Biochemist: The site on this Votkovvirus acetyltransferase mixes exposed hydrocarbon with amides and acidic side chains. How does a nanobody cover the greasy parts without burying polar groups that have no partner?

The target: MPNVIPFVREAILEDALVLAQNIRKLDKLEIKYSHNVTPVAALMSAFQTQNGKNYSIVDDDGYVYAMFGVSDCLQNKGYGVIWLLCSEELKKFPRRFYIESKYWLDVLQQDYEIIYNYVYEKNWLSLKWLQLCGFKPVKKVKVGTKNKNFILISRERKNTNV

The starting nanobody, numbered sequentially rather than by an antibody scheme: QVQLQESGGGLVQAGDSLRLSCTTSGSTVSENTNGWFRQAPGEEREFGASINPDGNTDYADSVKGRFTISRDNAKNTVYLQMNSLKAEDTAVYYCAAVARTPEHGYLPRRYWGQGTQVTVSS

Backbone model:
């Protein structure tokens, strides 16, 4: 692998097409079980959310390692719905991804007391990264027509005065 | 080198149909995800339609039911059939491909055509 250094930028619509071609198997299953849509449809929907802020982890060659973001929770003021979908290639940068994730989660959460989402219980890669980043499991729920277990995970903002 | 060439744009009246073509060199369309995006003056580029290697298609809500993406693997060409055109469909239409090439380690990269103008008069 050449010395490619991934970086973060605001997401653009075509990033969805690139990521969808090499999305992690567990992320693809999570999308299917939660929403029963294609990865392209799930990624495109992020651009249609209220006050959505979306980002891509890319390299200079145009590969998309991941996409992530936050949007308003329509039911609860002060809550944000966080999301992350990853390519298989992101596993090549585990330490760097961990460090960058903590920084970006703080940036994304600055307007929200709580950020949260539901994660397929067998998506262990996502659950592991989220727990290392300060998310806590809250409860297990059944989701979708296939009645699969998802874990509600949430993160409290550390300090409103920082 | 992957290159995309759009054709088939033009001036039509509302209610008309138009078919855009995107011919690809340097990669095989059946192995790519192919898409159509559009950009009206003063607006951000928006997603229209896509077709992935296994044949699954996705459409923006604004064009669903009126536009159909397809491909002809023998001609290495992707099409966008646009029916029941409206004035708000006026835009430059860009084809896009997500292709794997050896110079990028067979990781998927996006490629764009130059765009073709579609103008729908009322």
């Amino acid at each position: 692998m050449p010395n490619v250094i991934p970086f973060v930028r605001e997401a653009i619509l075509e990033d969805a097409l690139v990521l969808a071609q090499n999305i992690r198997k567990l992320d693809k299953l999570e999308i299917k079980y939660s929403h029963n849509v294609t990865p392209v449809a799930a990624l495109m929907s992020a651009f249609q959310t209220q006050n959505g802020k979306n980002y891509s982890i890319v390299d200079d060659d145009g590969y998309v390692y991941a996409m992530f973001g936050v949007s308003d929770c329509l039911q609860n003021k002060g809550y944000g719905v966080i999301w992350l979908l990853c390519s298989e290639e992101l596993k090549k940068f585990p330490r760097r991804f961990y460090i960058e994730s903590k920084y970006w989660l703080d940036v994304l959460q600055q307007d929200y007391e709580i950020i949260y989402n539901y994660v397929y219980e067998k998506n262990w890669l996502s659950l592991k990264w989220l727990q290392l980043c300060g998310f806590k499991p809250v409860k297990k729920v059944k989701v979708g027509t296939k009645n699969k277990n998802f874990i509600l995970i949430s993160r409290e903002r550390k300090n409103t005065n920082v | 080198q992957v290159q995309l060439q759009e054709s088939g744009g033009g001036l039509v009246q509302a209610g008309d149909s138009l078919r855009l073509s995107c011919t690809t060199s340097g990669s095989t369309v059946s192995e790519n995800t192919n898409g159509w995006f559009r950009q009206a003056p003063g607006e951000e580029r928006e997603f229209g339609a896509s077709i992935n290697p296994d044949g699954n298609t996705d459409y923006a809500d604004s064009v669903k039911g009126r536009f159909t993406i397809s491909r002809d693997n023998a001609k290495n060409t992707v099409y966008l059939q646009m029916n029941s055109l409206k004035a708000e469909d006026t835009a430059v239409y860009y084809c896009a491909a997500v292709a794997r090439t050896p110079e990028h380690g067979y990781l998927p990269r996006r490629y764009w055509g130059q765009g073709t103008q579609v103008t729908v008069s009322s």

Structural biologist: The structures and outcomes here are all computed, and none has been checked by experiment. The binder's framework and CDR3 lie against a target helix bearing E14, L17, V18 and Q21. CDR2 meets the target's T38 and V40, while CDR3 also reaches the loop around D61 and Y63.

Biochemist: In CDR1, the binder's T33 packs against the target's Q21 and hydrogen-bonds to it. What does T33N do?

Structural biologist: It is predicted to impair binding severely. No reliable pose emerges, so there are no new contacts to read. Asparagine can still hydrogen-bond, but it may lack the compact, branched shape that fits here.

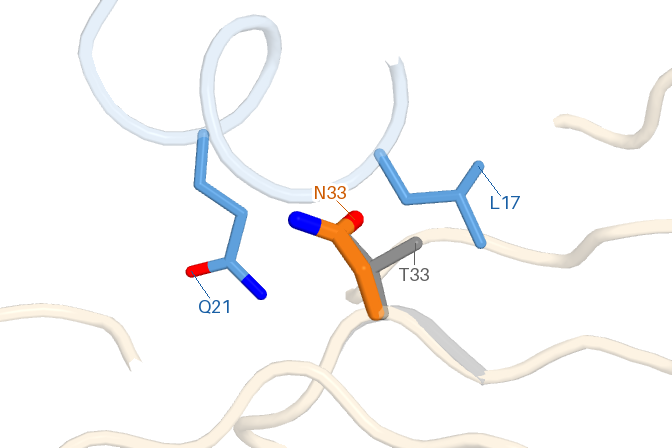
T33N laid onto the parent's pose near target L17 and Q21, with the old side chain gray, the new one orange and target residues blue. Only one of the repeated predictions is pictured each time, with dashes for its possible hydrogen bonds; the discussion ignores those that don't recur across predictions.

Biochemist: And T33W, putting a large ring at that same Q21 contact?

Structural biologist: Again the predicted loss is large, and the complex is uncertain. Both replacements are bigger than threonine, which suggests limited room. The starting design remains the parent.

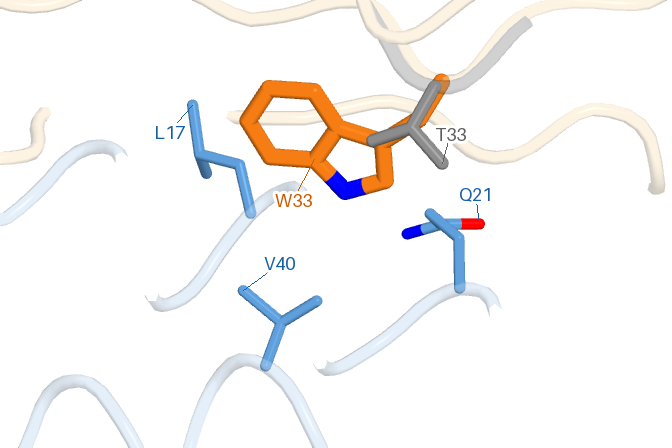
T33W with target L17, Q21 and V40.

Biochemist: What about N56D+L107K? N56 in CDR2 has no persistent contact, and L107 in CDR3 rests on the target's Y63 and E89.

Structural biologist: The pair is predicted to improve binding and becomes the parent. K107 forms a salt bridge with the target's D59, and the binder's R110 gains a hydrogen bond to the backbone of target G62. D56 makes no lasting contact. Lysine plausibly suits this acidic loop, though the two substitutions cannot be credited separately.

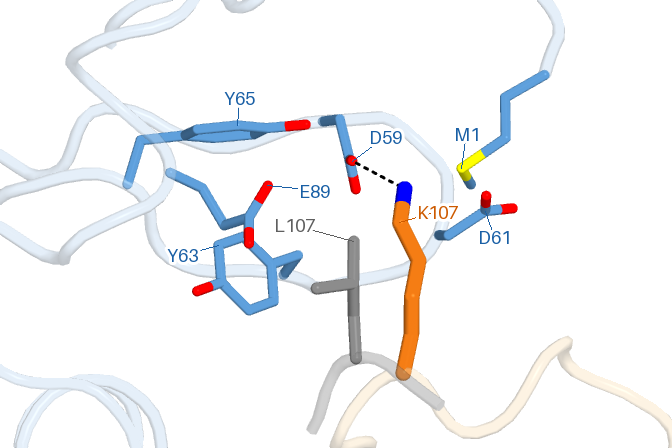
L107K with target D59, D61, Y63, Y65 and E89.

Biochemist: The binder's D58, in CDR2, hydrogen-bonds to target T38 and packs against T38 and V40. How does D58Y fare?

Structural biologist: It is predicted to impair binding. Tyrosine lies against the target's V40, A41 and M44, but the T38 bond goes, as does R110's bond to G62. The extra hydrophobic contact apparently does not repay the lost polar ones.

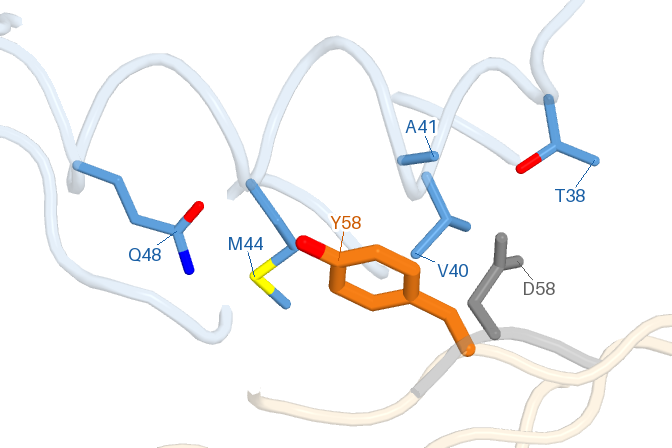
D58Y with target T38, V40, A41 and M44.

Biochemist: A99 in CDR3 has no regular partner on the target. What happens with A99V?

Structural biologist: Predicted binding weakens. Valine only grazes the target's Q21. K107 gains a hydrogen bond to target Y65, while R110 loses its bond to G62, so the branched side chain may be nudging CDR3 out of position.

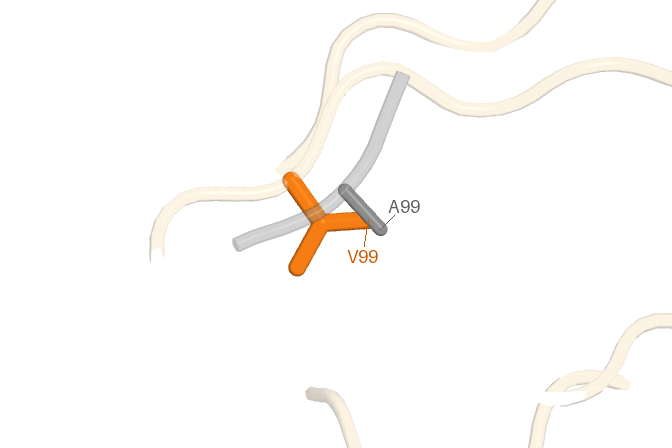
A99V, with no target residue close enough to draw.

Biochemist: E31 in CDR1 also lacks a consistent contact. Does E31D matter?

Structural biologist: It is predicted to leave binding essentially unchanged, so the parent stays. Aspartate just brushes the target's Q21. With the charge preserved, side-chain length probably matters little at this edge.

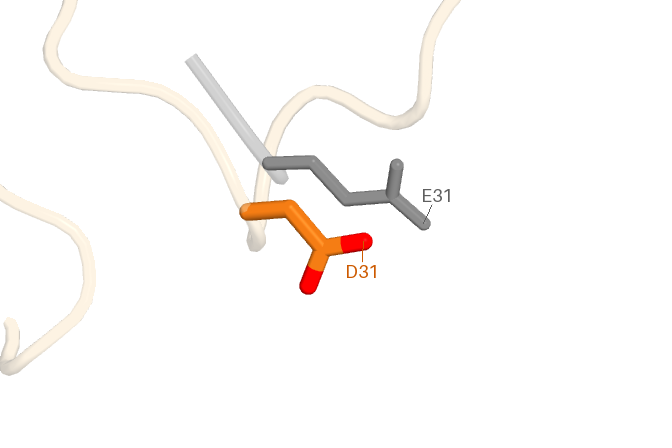
E31D, with no target residue close enough to draw.

Biochemist: Consider S50M+R110H. S50 in CDR2 lightly touches target L17 and V40. R110 in CDR3 packs against E14 and V18, pairs with D15 and bonds to G62, while sitting near the target's positive R9.

Structural biologist: Together they are predicted to impair binding greatly, leaving no dependable pose. Methionine might crowd the interface, or histidine might fit poorly. This variant cannot distinguish the two.

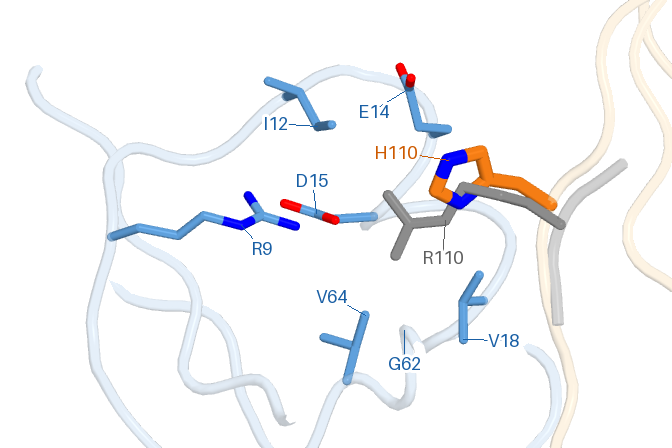
R110H with target R9, E14, D15, V18 and G62.

Biochemist: In the parent, CDR3's R100 only skims the target's Q21 and N22. What about R100G?

Structural biologist: The prediction is weaker binding. Glycine makes no stable contact, and although K107 picks up Y65, the binder's F37 loses target L13, P108 loses V18 and R110 loses G62. Such scattered changes suggest that glycine loosens the loop and shifts how the binder sits.

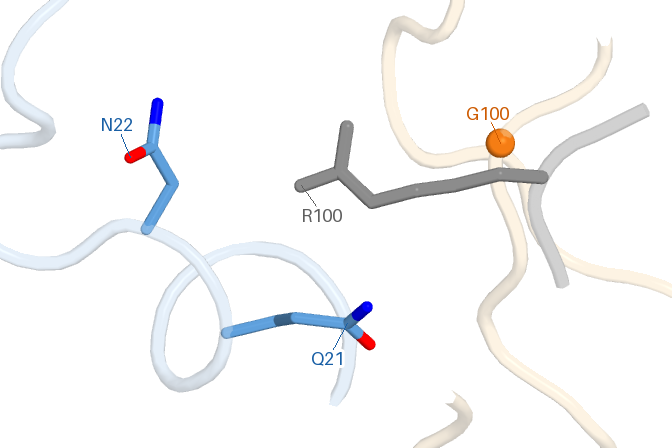
R100G with target Q21 and N22.

Biochemist: Take S50F alone, at the serine that sits lightly against L17 and V40.

Structural biologist: A steep drop in binding is predicted, with no credible pose. Hydrophobic neighbours do not guarantee space for a ring. Crowding would explain this result and could also account for the variant containing methionine here.

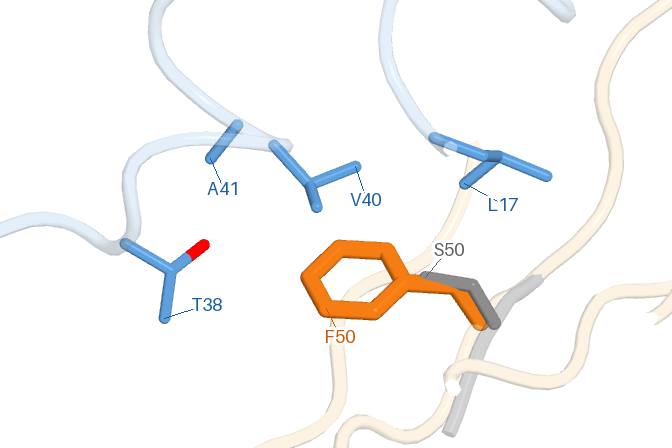
S50F with target L17, T38, V40 and A41.

Biochemist: What if D58, with its T38 bond and V40 contact, has its charge reversed by D58K?

Structural biologist: That is predicted to impair binding heavily, and the binder cannot be placed with confidence. Lysine is long and cannot accept a hydrogen bond. Taken with tyrosine, it suggests that T38 is best met by a short acceptor.

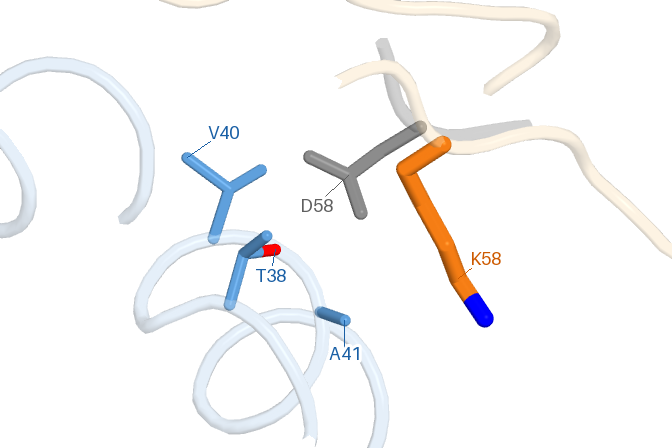
D58K with target T38, V40 and A41.

Biochemist: N52 in CDR2 makes no sustained contact with the target. What does N52S do?

Structural biologist: It is predicted to improve binding and is carried forward. Serine has no steady contact either, but the binder's D56 now packs against target T38. The smaller residue may let CDR2 settle differently, though the contacts offer little explanation.

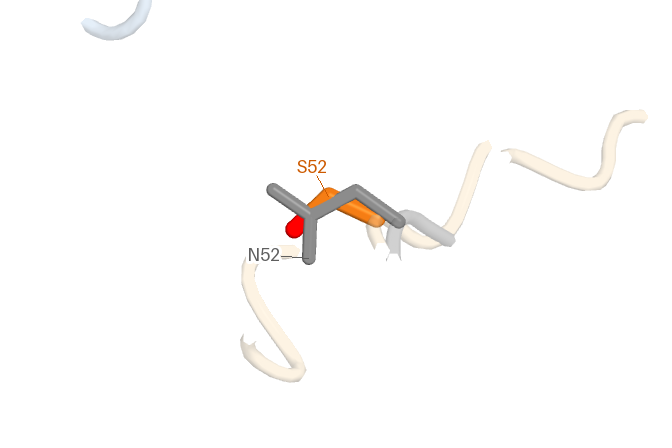
N52S, with no target residue close enough to draw.

Biochemist: How about S50I+V98K? S50 still grazes L17 and V40. V98 in CDR3 packs against target L17, V18 and Q21, and its backbone hydrogen-bonds to Q21.

Structural biologist: Predicted binding falls sharply, and no trustworthy pose remains. Isoleucine adds bulk at position 50, while lysine puts a charge against a largely hydrophobic patch. Either could be responsible.

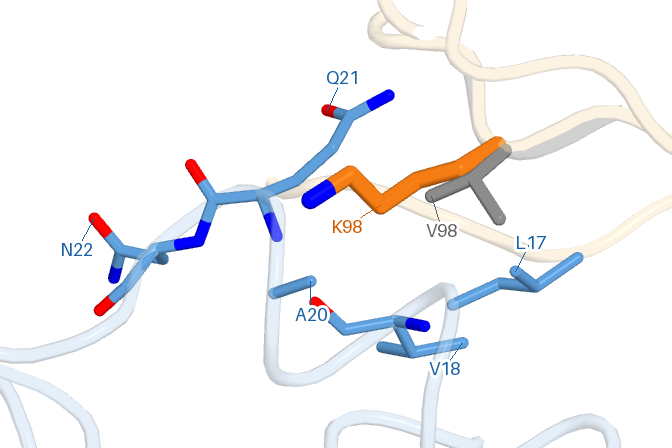
V98K laid onto the parent's pose, with target L17, V18, Q21 and N22.

Biochemist: R110 still contacts the target's E14, V18, D15 and G62, with R9 nearby. What comes of R110L?

Structural biologist: Leucine is predicted to improve binding, giving a new parent. It keeps only the packing against E14, while the binder's H104 gains a hydrogen bond to target D61. Relieving repulsion from R9 may outweigh losing the D15 salt bridge. Arginine is evidently dispensable, so its removal alone is unlikely to explain S50M+R110H.

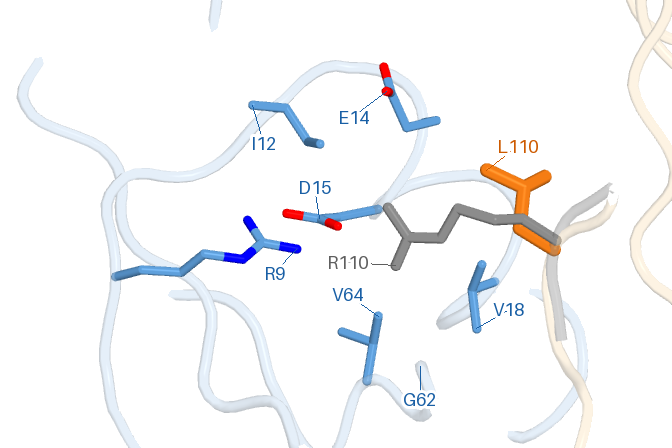
R110L with target R9, E14, D15, V18 and G62.

Biochemist: H104 in CDR3 now packs against D61 as well as bonding to it. What about H104N?

Structural biologist: Binding is predicted to stay about the same, and the parent is kept. Asparagine loses D61. At the target's Q21, T33 trades packing for a backbone hydrogen bond, and R100 loses a bond. The D61 contact seems to contribute little.

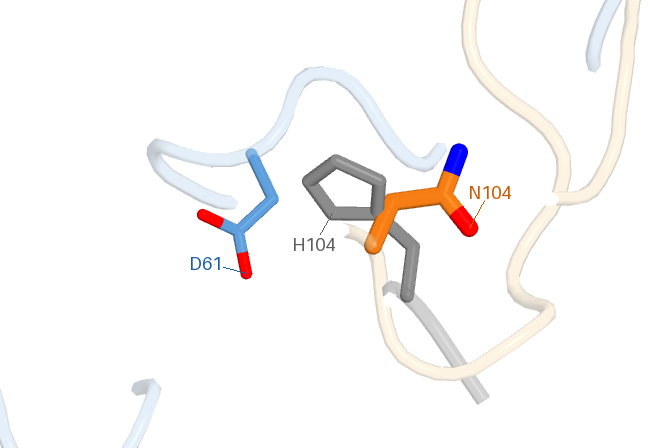
H104N with target D61.

Biochemist: P108 in CDR3 lies against the target's Q21, N22 and Y63. How does P108S turn out?

Structural biologist: This substitution is predicted to improve binding and is retained. Serine keeps the Y63 contact and hydrogen-bonds to N22, which proline cannot do. R100 also bonds to N22, E31 makes a backbone bond to Q21, and the binder's D54 forms a salt bridge with target K28. T33 loses Q21 and H104 loses its D61 bond. The interface appears to resettle around a better-satisfied N22.

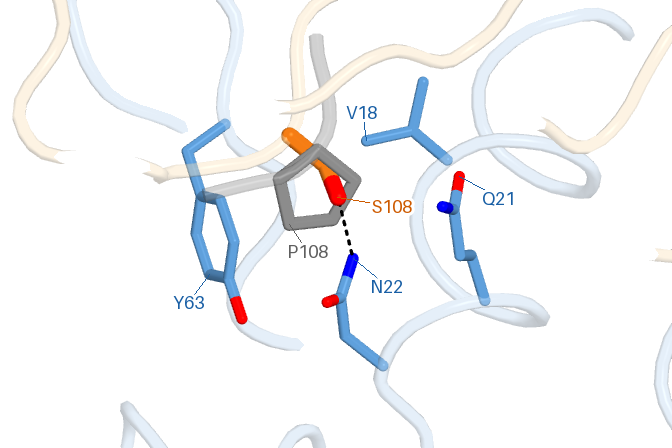
P108S with target V18, Q21, N22 and Y63.

Biochemist: Which design comes out best overall?

Structural biologist: The one carrying N52S+N56D+L107K+P108S+R110L. Its modelled interface is confident, and it is predicted to bind far better than the starting nanobody.

Its sequence: QVQLQESGGGLVQAGDSLRLSCTTSGSTVSENTNGWFRQAPGEEREFGASISPDGDTDYADSVKGRFTISRDNAKNTVYLQMNSLKAEDTAVYYCAAVARTPEHGYKSRLYWGQGTQVTVSS

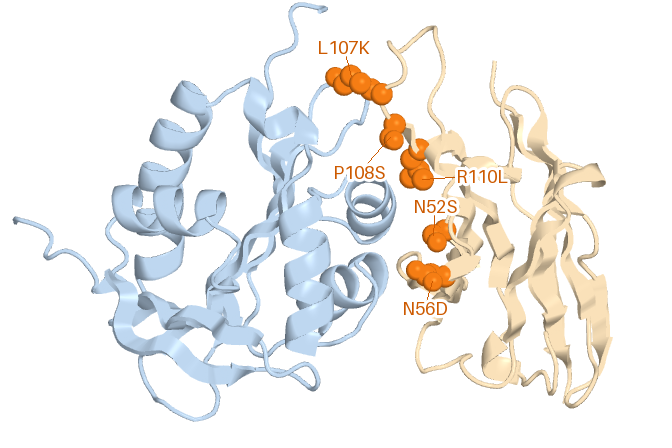
The final complex, with the target pale blue, the binder pale orange and side chains that differ from the start as orange spheres.

Biochemist: So what does this target want from a binder?

Structural biologist: The predictions favor a hydrophobic centre with well-placed polar groups around it. The binder's F37, V98, L110 and W112 cover the target's stretch from E14 to Q21, and F47 meets M44, although most of these are not tested individually. Around them, the predictions favor a short acceptor at binder position 58 for target T38, serine at 108 and arginine at 100 for N22, and probably lysine at 107 for D59 and Y65. Small residues suit binder positions 33, 50, 52 and 99, while 31 and 104 tolerate the substitutions tried. The things to avoid are bulk at 33 and 50, long or aromatic side chains at 58, glycine at 100, and probably a positive charge at 110 beside the target's R9.